Researcher: How does the starting nanobody sit on its target, a methyl-accepting chemotaxis protein from Oceanospirillaceae?

Target: MSQTLHQLAAQAAQLQQALAGAADSMEQYEYNLQGIQRCAEQISKCVRMVGNNRTAALSARDTRKIMDQLESATDELMELLSK

Starting nanobody: EVQLVESGGGLVQAGDSLRLSCTASGRTSSIHLMAWFRQAPGKEREFVSVIRVFTGRTDYADSVRGRFSISADSAKNTVYLQMNSLKPEDTAVYYCAVLSEFTSRSISEEDVYDHWGQGTQVTVSS

Co-folded model of the target and the binder:
């Protein structure tokens, strides 16, 4: 009887530790998803600015800046996806 | 827009540790780099450390690598600089800087960063 209660208490403590670990992992996944979303939004913005330039032609300087931002966001997205 | 407040500076002895904090407020959801720079008297401001907020990747100037550690608490929009084994040559005003724009330009260049704090003084006596 007392040995069974001791085993249950040990299992409860072990479960509590596992749940805390899972909660920490969930927070990391949520953070990565925010980073993925921000990268995707930046990529979409860059593509629209380059591919749909209806009000004025982009200068070479502006195009280089947009492509630099696109490269950076794409690199970060690939890093986040490999985690 | 974005406002940065540094804290934790002070006067310490060589070999001591200090922890600096920088808290961002305002429109912080777009910040993806948080960095520390420092400026010693009579010298140009120099890069110390940076963290990429979403990936957690860090980098350090060679002069502080192994002694300083940068970390972030994204829930509090706060970056920390843990400074261990301090030397007199670490004496400087330490500045927090952030970047909201994506760029593949060098993150060690101060003109990359778009918002700066007021700085906090760290003095290391021998």
């Amino acid at each position: 009887m007392s040995q069974t209660l001791h085993q249950l208490a040990a299992q409860a403590a072990q479960l509590q530790q596992a749940l805390a670990g899972a909660a920490d992992s969930m927070e990391q996944y949520e953070y990565n998803l925010q980073g993925i979303q921000r990268c995707a939004e930046q990529i979409s913005k860059c593509v629209r600015m380059v591919g749909n330039n209806r009000t004025a032609a982009l200068s070479a300087r502006d195009t280089r800046k947009i492509m630099d931002q696109l490269e950076s966001a794409t690199d970060e997205l690939m890093e986040l996806l490999s985690k | 827009e974005v406002q940065l407040v540094e804290s934790g500076g002070g006067l310490v002895q060589a070999g001591d540790s200090l922890r600096l904090s920088c808290t961002a407020s305002g429109r912080t959801s777009s910040i993806h780099l948080m960095a520390w720079f420092r400026q010693a008297p009579g010298k140009e401001r120099e890069f110390v450390s940076v963290i990429r907020v979403f990936t957690g990747r860090t980098d350090y100037a060679d002069s502080v690598r192994g002694r300083f550690s940068i970390s972030a608490d994204s829930a509090k929009n706060t970056v920390y600089l843990q400074m261990n084994s301090l030397k007199p040559e670490d004496t400087a005003v330490y500045y927090c800087a952030v970047l909201s724009e994506f760029t593949s330009r060098s993150i060690s260049e101060e003109d990359v960063y778009d918002h700066w704090g007021q700085g906090t003084q760290v003095t290391v006596s021998s």

Modeller: It lies across a mostly helical surface. In CDR3, Phe102 rests against target Cys39, Gln42, Gln69, Ser72 and Ala73, while Thr103 and Ser104 hydrogen-bond to Asp68. In CDR2, Phe54 covers the target's Tyr31-to-Arg38 stretch, Thr55 meets Glu76, Glu79 and Leu80, and Arg57 pairs with Glu79. Numbering is sequential along each chain, not an antibody scheme. All structures and outcomes here are computed, not measured.

Researcher: What does T103A do?

Modeller: It outperforms the start in silico and becomes the incumbent. Alanine keeps the backbone hydrogen bond to target Ser72 but loses the bond to Asp68. Binder Ser104 trades its side-chain bond to Asp68 for packing against Glu71 and Ser72, and binder Arg52 gains a salt bridge to Glu76. The smaller residue may let the loop settle better.

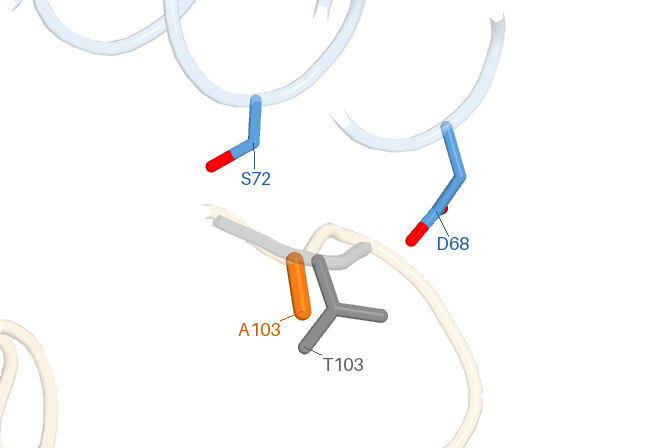
T103A beside target Asp68 and Ser72, with the old side chain gray, the new orange and target residues blue. These views use one predicted model apiece and draw its polar contacts as dashes; the text counts only contacts that most of the models share.

Researcher: And S29V, in CDR1?

Modeller: The predicted effect is negative. Serine grazes target Arg38, whereas valine makes no lasting contact. So faint a contact hardly explains the decline.

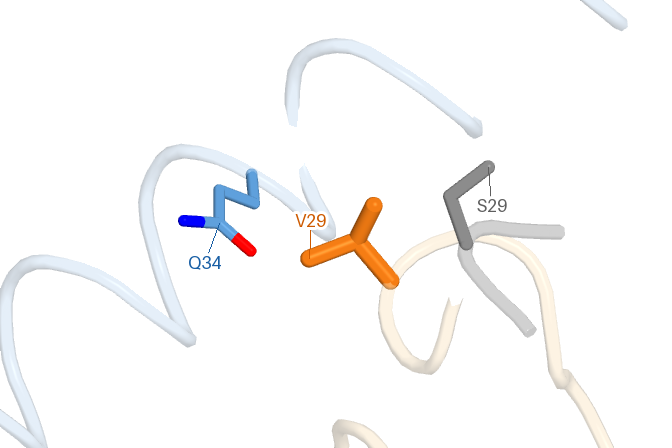
S29V near target Gln34.

Researcher: What about F102T?

Modeller: It is a far poorer predicted binder, with no reliable placement. The incumbent's ring bridges target Arg38, Cys39 and Gln42 on one side and Gln69, Ser72 and Ala73 on the other. Threonine is probably too small to span them.

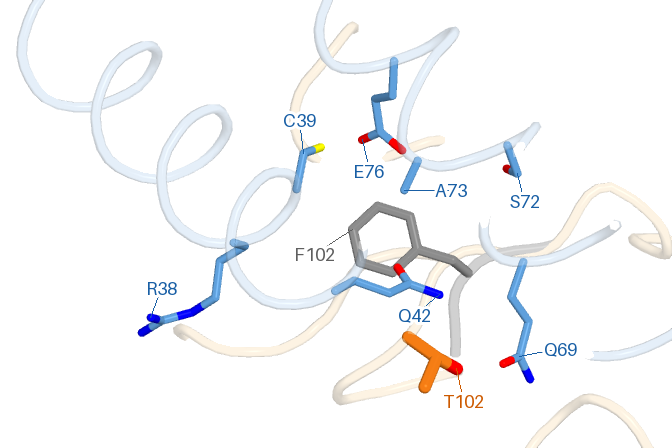
F102T among target Arg38, Cys39, Gln42, Gln69, Ser72, Ala73 and Glu76.

Researcher: How does H32N fare?

Modeller: The predicted effect is neutral, and the incumbent stays. This CDR1 position exchanges a hydrogen bond to target Glu76 for one to Arg38, apparently an even trade.

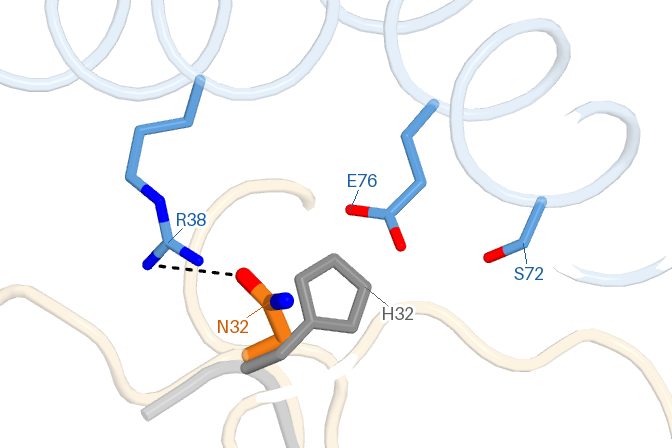
H32N with target Arg38, Ser72 and Glu76.

Researcher: And S104D?

Modeller: This mutant underperforms in silico. Aspartate lies against target Lys65 and Gln69, giving up serine's contacts with Asp68, Glu71 and Ser72. New backbone bonds form elsewhere, but the binder's Arg52 and Glu101 lose their salt bridges, and its Arg105 approaches the like-charged Lys65. Repulsion from Asp68 and Glu71 plausibly displaces the loop.

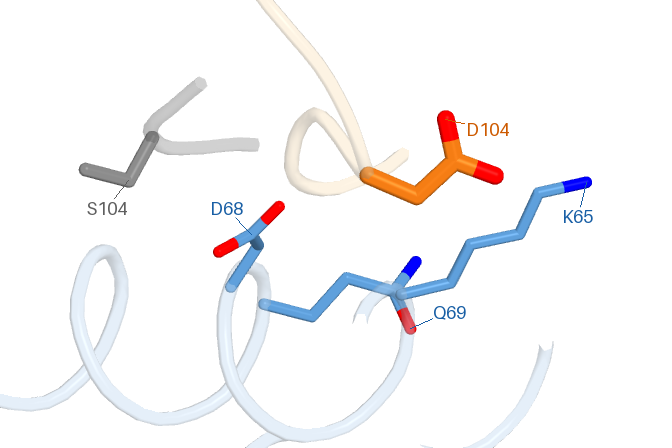
S104D with target Lys65, Asp68 and Gln69, the old binder overlaid on the new pose.

Researcher: What happens with F54G+T55E+S104N+R105I?

Modeller: The predicted effect is strongly negative, and no dependable pose emerges. Glycine removes the ring over target Gly35 and Arg38, glutamate brings negative charge toward Glu76 and Glu79, and isoleucine cannot replace Arg105's salt bridges to Asp68 and Glu71. These and the bulkier asparagine are all suspects.

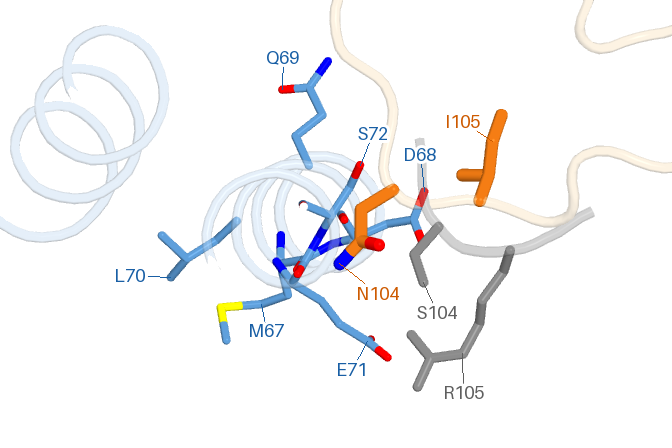
R105I and S104N overlaid on the earlier pose, near target Asp68, Glu71 and Ser72.

Researcher: What does I31L give?

Modeller: It matches the incumbent in silico without replacing it. Neither of these similar hydrophobic side chains holds a contact with the target.

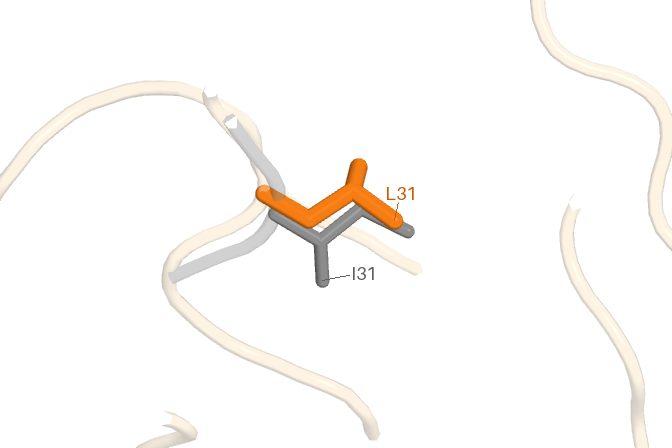
I31L, with no target residue close enough to draw.

Researcher: And its neighbour, S30G?

Modeller: The predicted effect is negligible, so serine stays. Both residues only brush target Arg38, suggesting the hydroxyl contributes little.

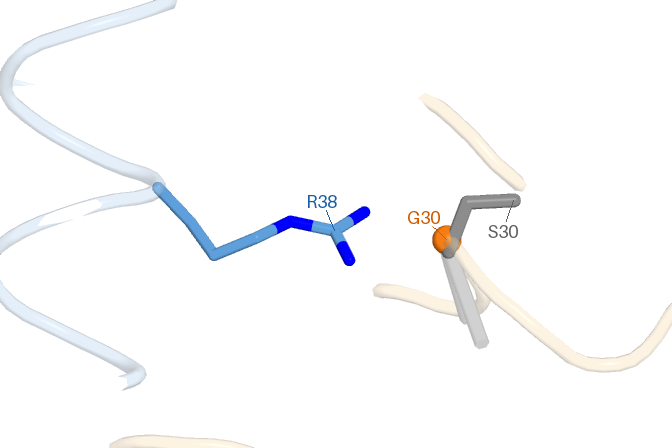
S30G beside target Arg38.

Researcher: How about F54W?

Modeller: It is a better predicted binder and takes over as incumbent. Phenylalanine here covers target Gly35 and Arg38, while tryptophan also reaches Tyr31 and Gln34. Glycine leaves the helix surface open, which may accommodate the broader ring.

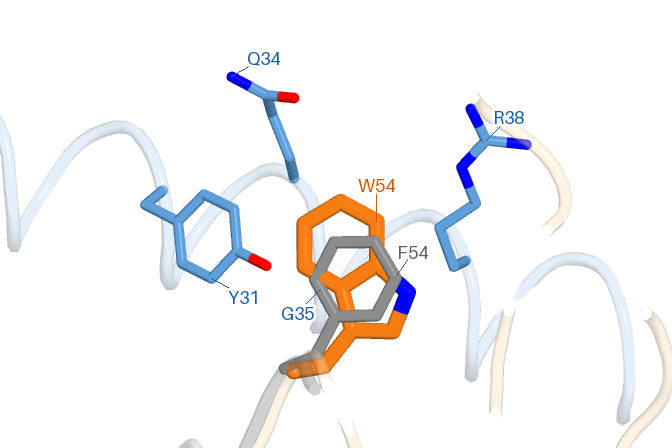
F54W against target Tyr31, Gln34, Gly35 and Arg38.

Researcher: What comes of W54L+S100N+A103S+S106G?

Modeller: It underperforms in silico. Leucine gives up target Tyr31 and Gln34, and binder Phe102 loses Arg38. Ser103 and Ser104 hydrogen-bond to target Asp68, recalling the starting arrangement, while binder positions 100 and 106 remain unengaged. Added hydrogen bonds evidently guarantee nothing, though no single change can be blamed.

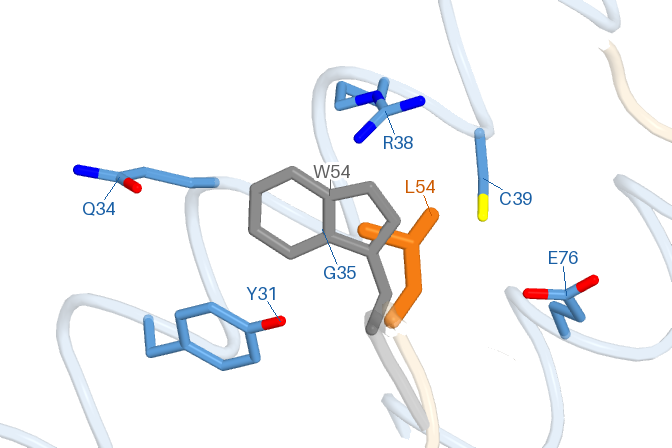
W54L near target Tyr31, Gln34, Gly35 and Arg38.

Researcher: And S100T alone?

Modeller: It is a comparable predicted binder and is not adopted. Neither residue engages the target steadily, and binder Phe102 loses its contact with Glu76 at no apparent cost.

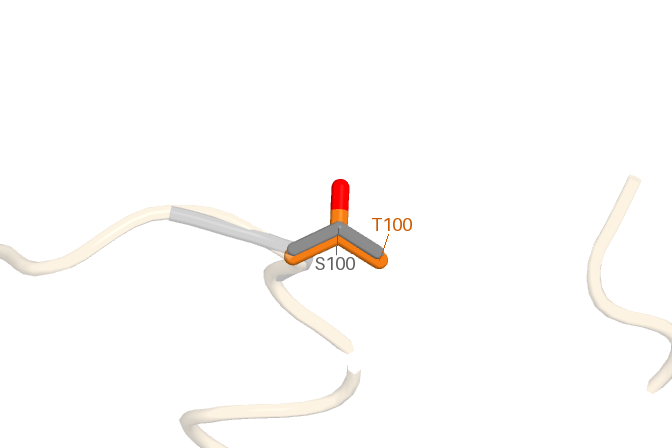
S100T, with no target residue within drawing range.

Researcher: What about R52G+F102I+S104K+R105H?

Modeller: The mutant underperforms badly in silico and has no trustworthy pose. It removes the arginines that pair with target Glu76, Asp68 and Glu71, shrinks the central ring to isoleucine, and puts a long lysine where serine fits closely. Any of these could contribute.

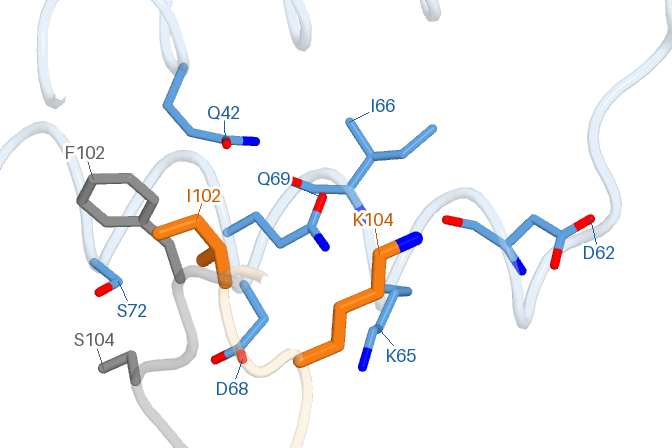
F102I and S104K overlaid on the earlier pose, near target Gln42, Lys65, Asp68, Gln69 and Ser72.

Researcher: And H32I+E101T+A103Q+R105K?

Modeller: This is a much poorer predicted binder, whose placement is uncertain. Isoleucine cannot make His32's hydrogen bond to target Glu76, and threonine cannot make Glu101's salt bridge to Lys65. Glutamine may crowd target Ser72, while lysine keeps arginine's charge but not its shape. Their effects cannot be separated.

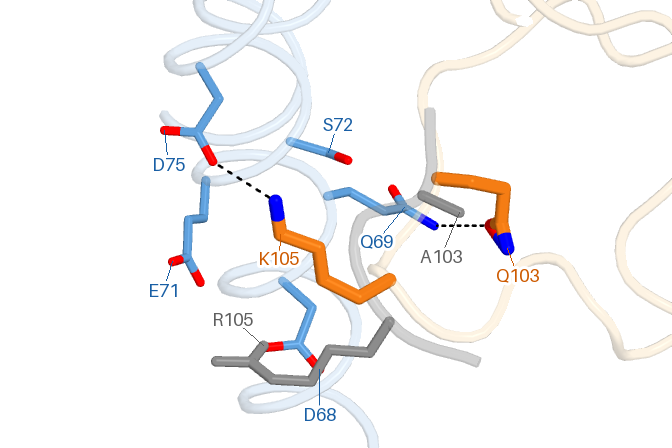
R105K and A103Q near target Asp68, Glu71 and Ser72.

Researcher: How does W54L+S100T+S106G+D111E do?

Modeller: The predicted effect is positive, making it the incumbent. Leucine keeps target Gly35 and Arg38 but drops Tyr31 and Gln34, binder Phe102 loses Glu76, and the changed CDR3 positions have no stable target contact before or after. The contacts therefore do not explain the gain. W54L and S106G also occur in a poorer mutant, and S100T alone is neutral, so credit belongs to the set.

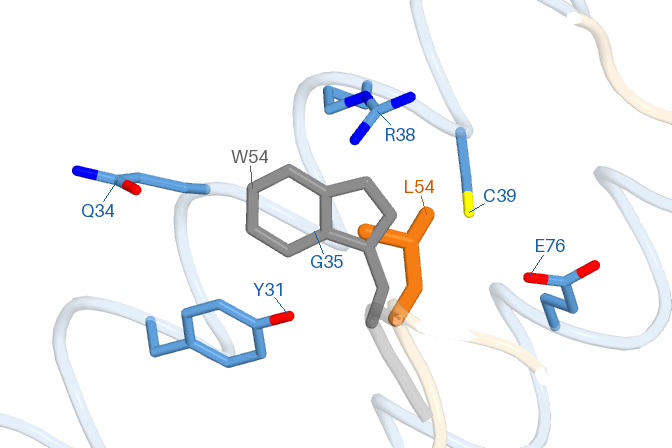
W54L with target Tyr31, Gln34, Gly35, Arg38, Cys39 and Glu76.

Researcher: What does F102Y+A103V+S104P+R105D do?

Modeller: It underperforms severely in silico, leaving no convincing pose. Tyrosine adds a hydroxyl at the central contact, and valine adds bulk beside target Ser72. Proline lacks a backbone hydrogen to donate to Asp68, and aspartate faces Asp68 and Glu71 with like charge. Each is a plausible cause.

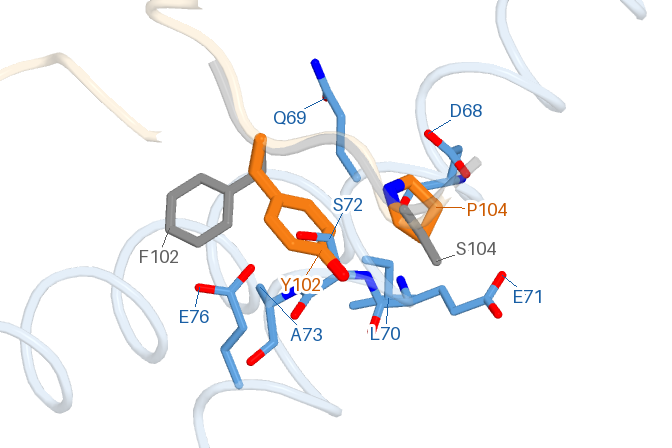
F102Y and S104P overlaid on the earlier pose, near target Asp68, Gln69, Ser72 and Ala73.

Researcher: And S29T+I31R+R52Y+L54F?

Modeller: The predicted effect is heavily negative, and the binding position is unresolved. Tyrosine forfeits Arg52's salt bridge to target Glu76. In the incumbent, Ser29 makes a backbone bond to target Arg38 and Ile31 skims it, so both CDR1 changes could disturb that edge. Phenylalanine at 54 is tolerated in earlier designs, making it a less likely cause.

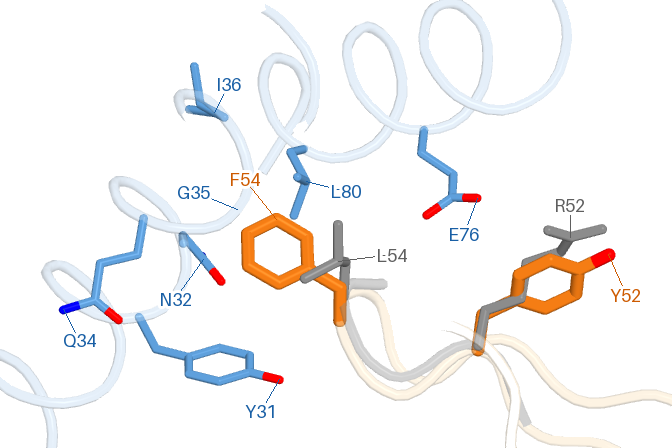
L54F and R52Y overlaid on the earlier pose, near target Tyr31, Gly35 and Glu76.

Researcher: What about I31R by itself?

Modeller: It is a far poorer predicted binder, again without a credible pose, so this change could suffice to explain the combined mutant's result. Isoleucine's faint contact accounts for little. Arginine might repel target Arg38 or disrupt hydrophobic support within the nanobody that leucine preserves.

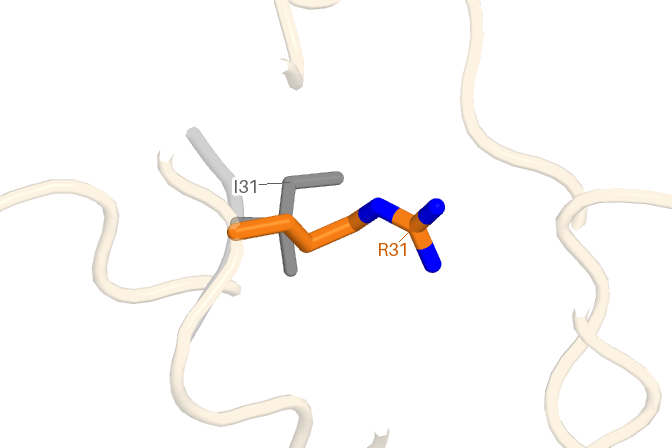
I31R overlaid on the earlier pose, with no target residue near enough to draw.

Researcher: And T55R?

Modeller: It underperforms sharply in silico, with no secure placement. Threonine nestles against target Glu76, Glu79 and Leu80 and makes a backbone bond to Lys83. Despite the nearby acids, arginine may be too long, or add too much positive charge beside binder Arg52 and Arg57.

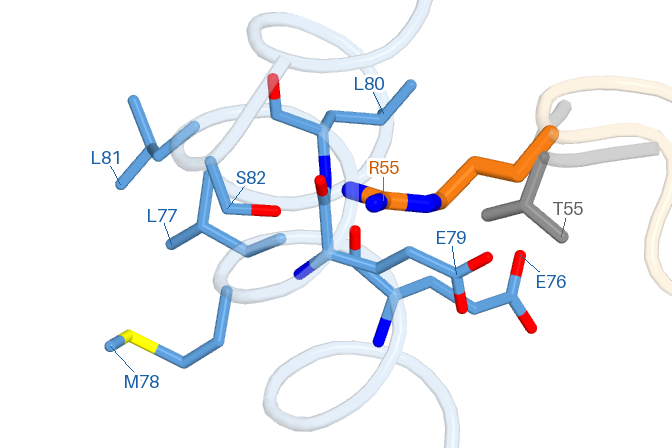
T55R overlaid on the earlier pose, near target Glu76, Glu79 and Leu80.

Researcher: Which design comes out best overall?

Modeller: The one carrying F54L+S100T+T103A+S106G+D111E relative to the start. It is a far better predicted binder, though its modelled interface is only moderately confident.

Final nanobody: EVQLVESGGGLVQAGDSLRLSCTASGRTSSIHLMAWFRQAPGKEREFVSVIRVLTGRTDYADSVRGRFSISADSAKNTVYLQMNSLKPEDTAVYYCAVLTEFASRGISEEEVYDHWGQGTQVTVSS

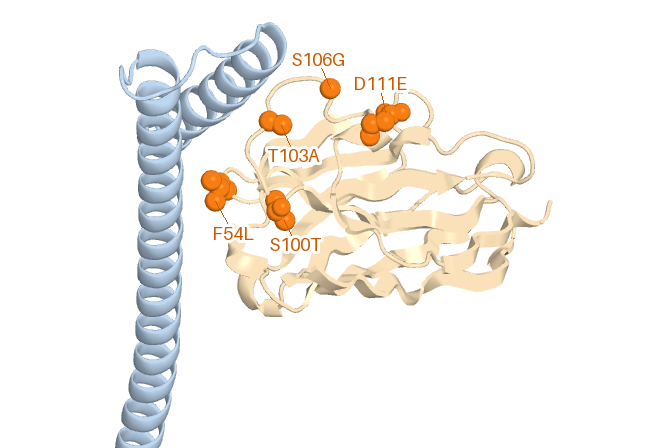
The final complex, with the target pale blue, the binder pale orange and side chains that differ from the start as orange spheres.

Researcher: So what does this target want from a binder?

Modeller: The predictions favor Phe102 bridging the target's Cys39 and Ala73 regions, followed by small, uncharged Ala103 and Ser104 near Asp68 and Ser72. They favor a hydrophobic residue at binder position 54 over target Gly35 and Arg38, either tryptophan or, in the right combination, leucine, with compact Thr55 against Leu80.

Complementary charges surround this core: binder Arg52, Arg57, Arg105 and Glu101 pair with target Glu76, Glu79, Glu71 and Lys65 respectively, although none is changed in isolation. Binder positions 30, 32 and 100 tolerate modest substitutions. The predictions argue against threonine at 102, aspartate at 104, valine at 29, and arginine at 31 or 55.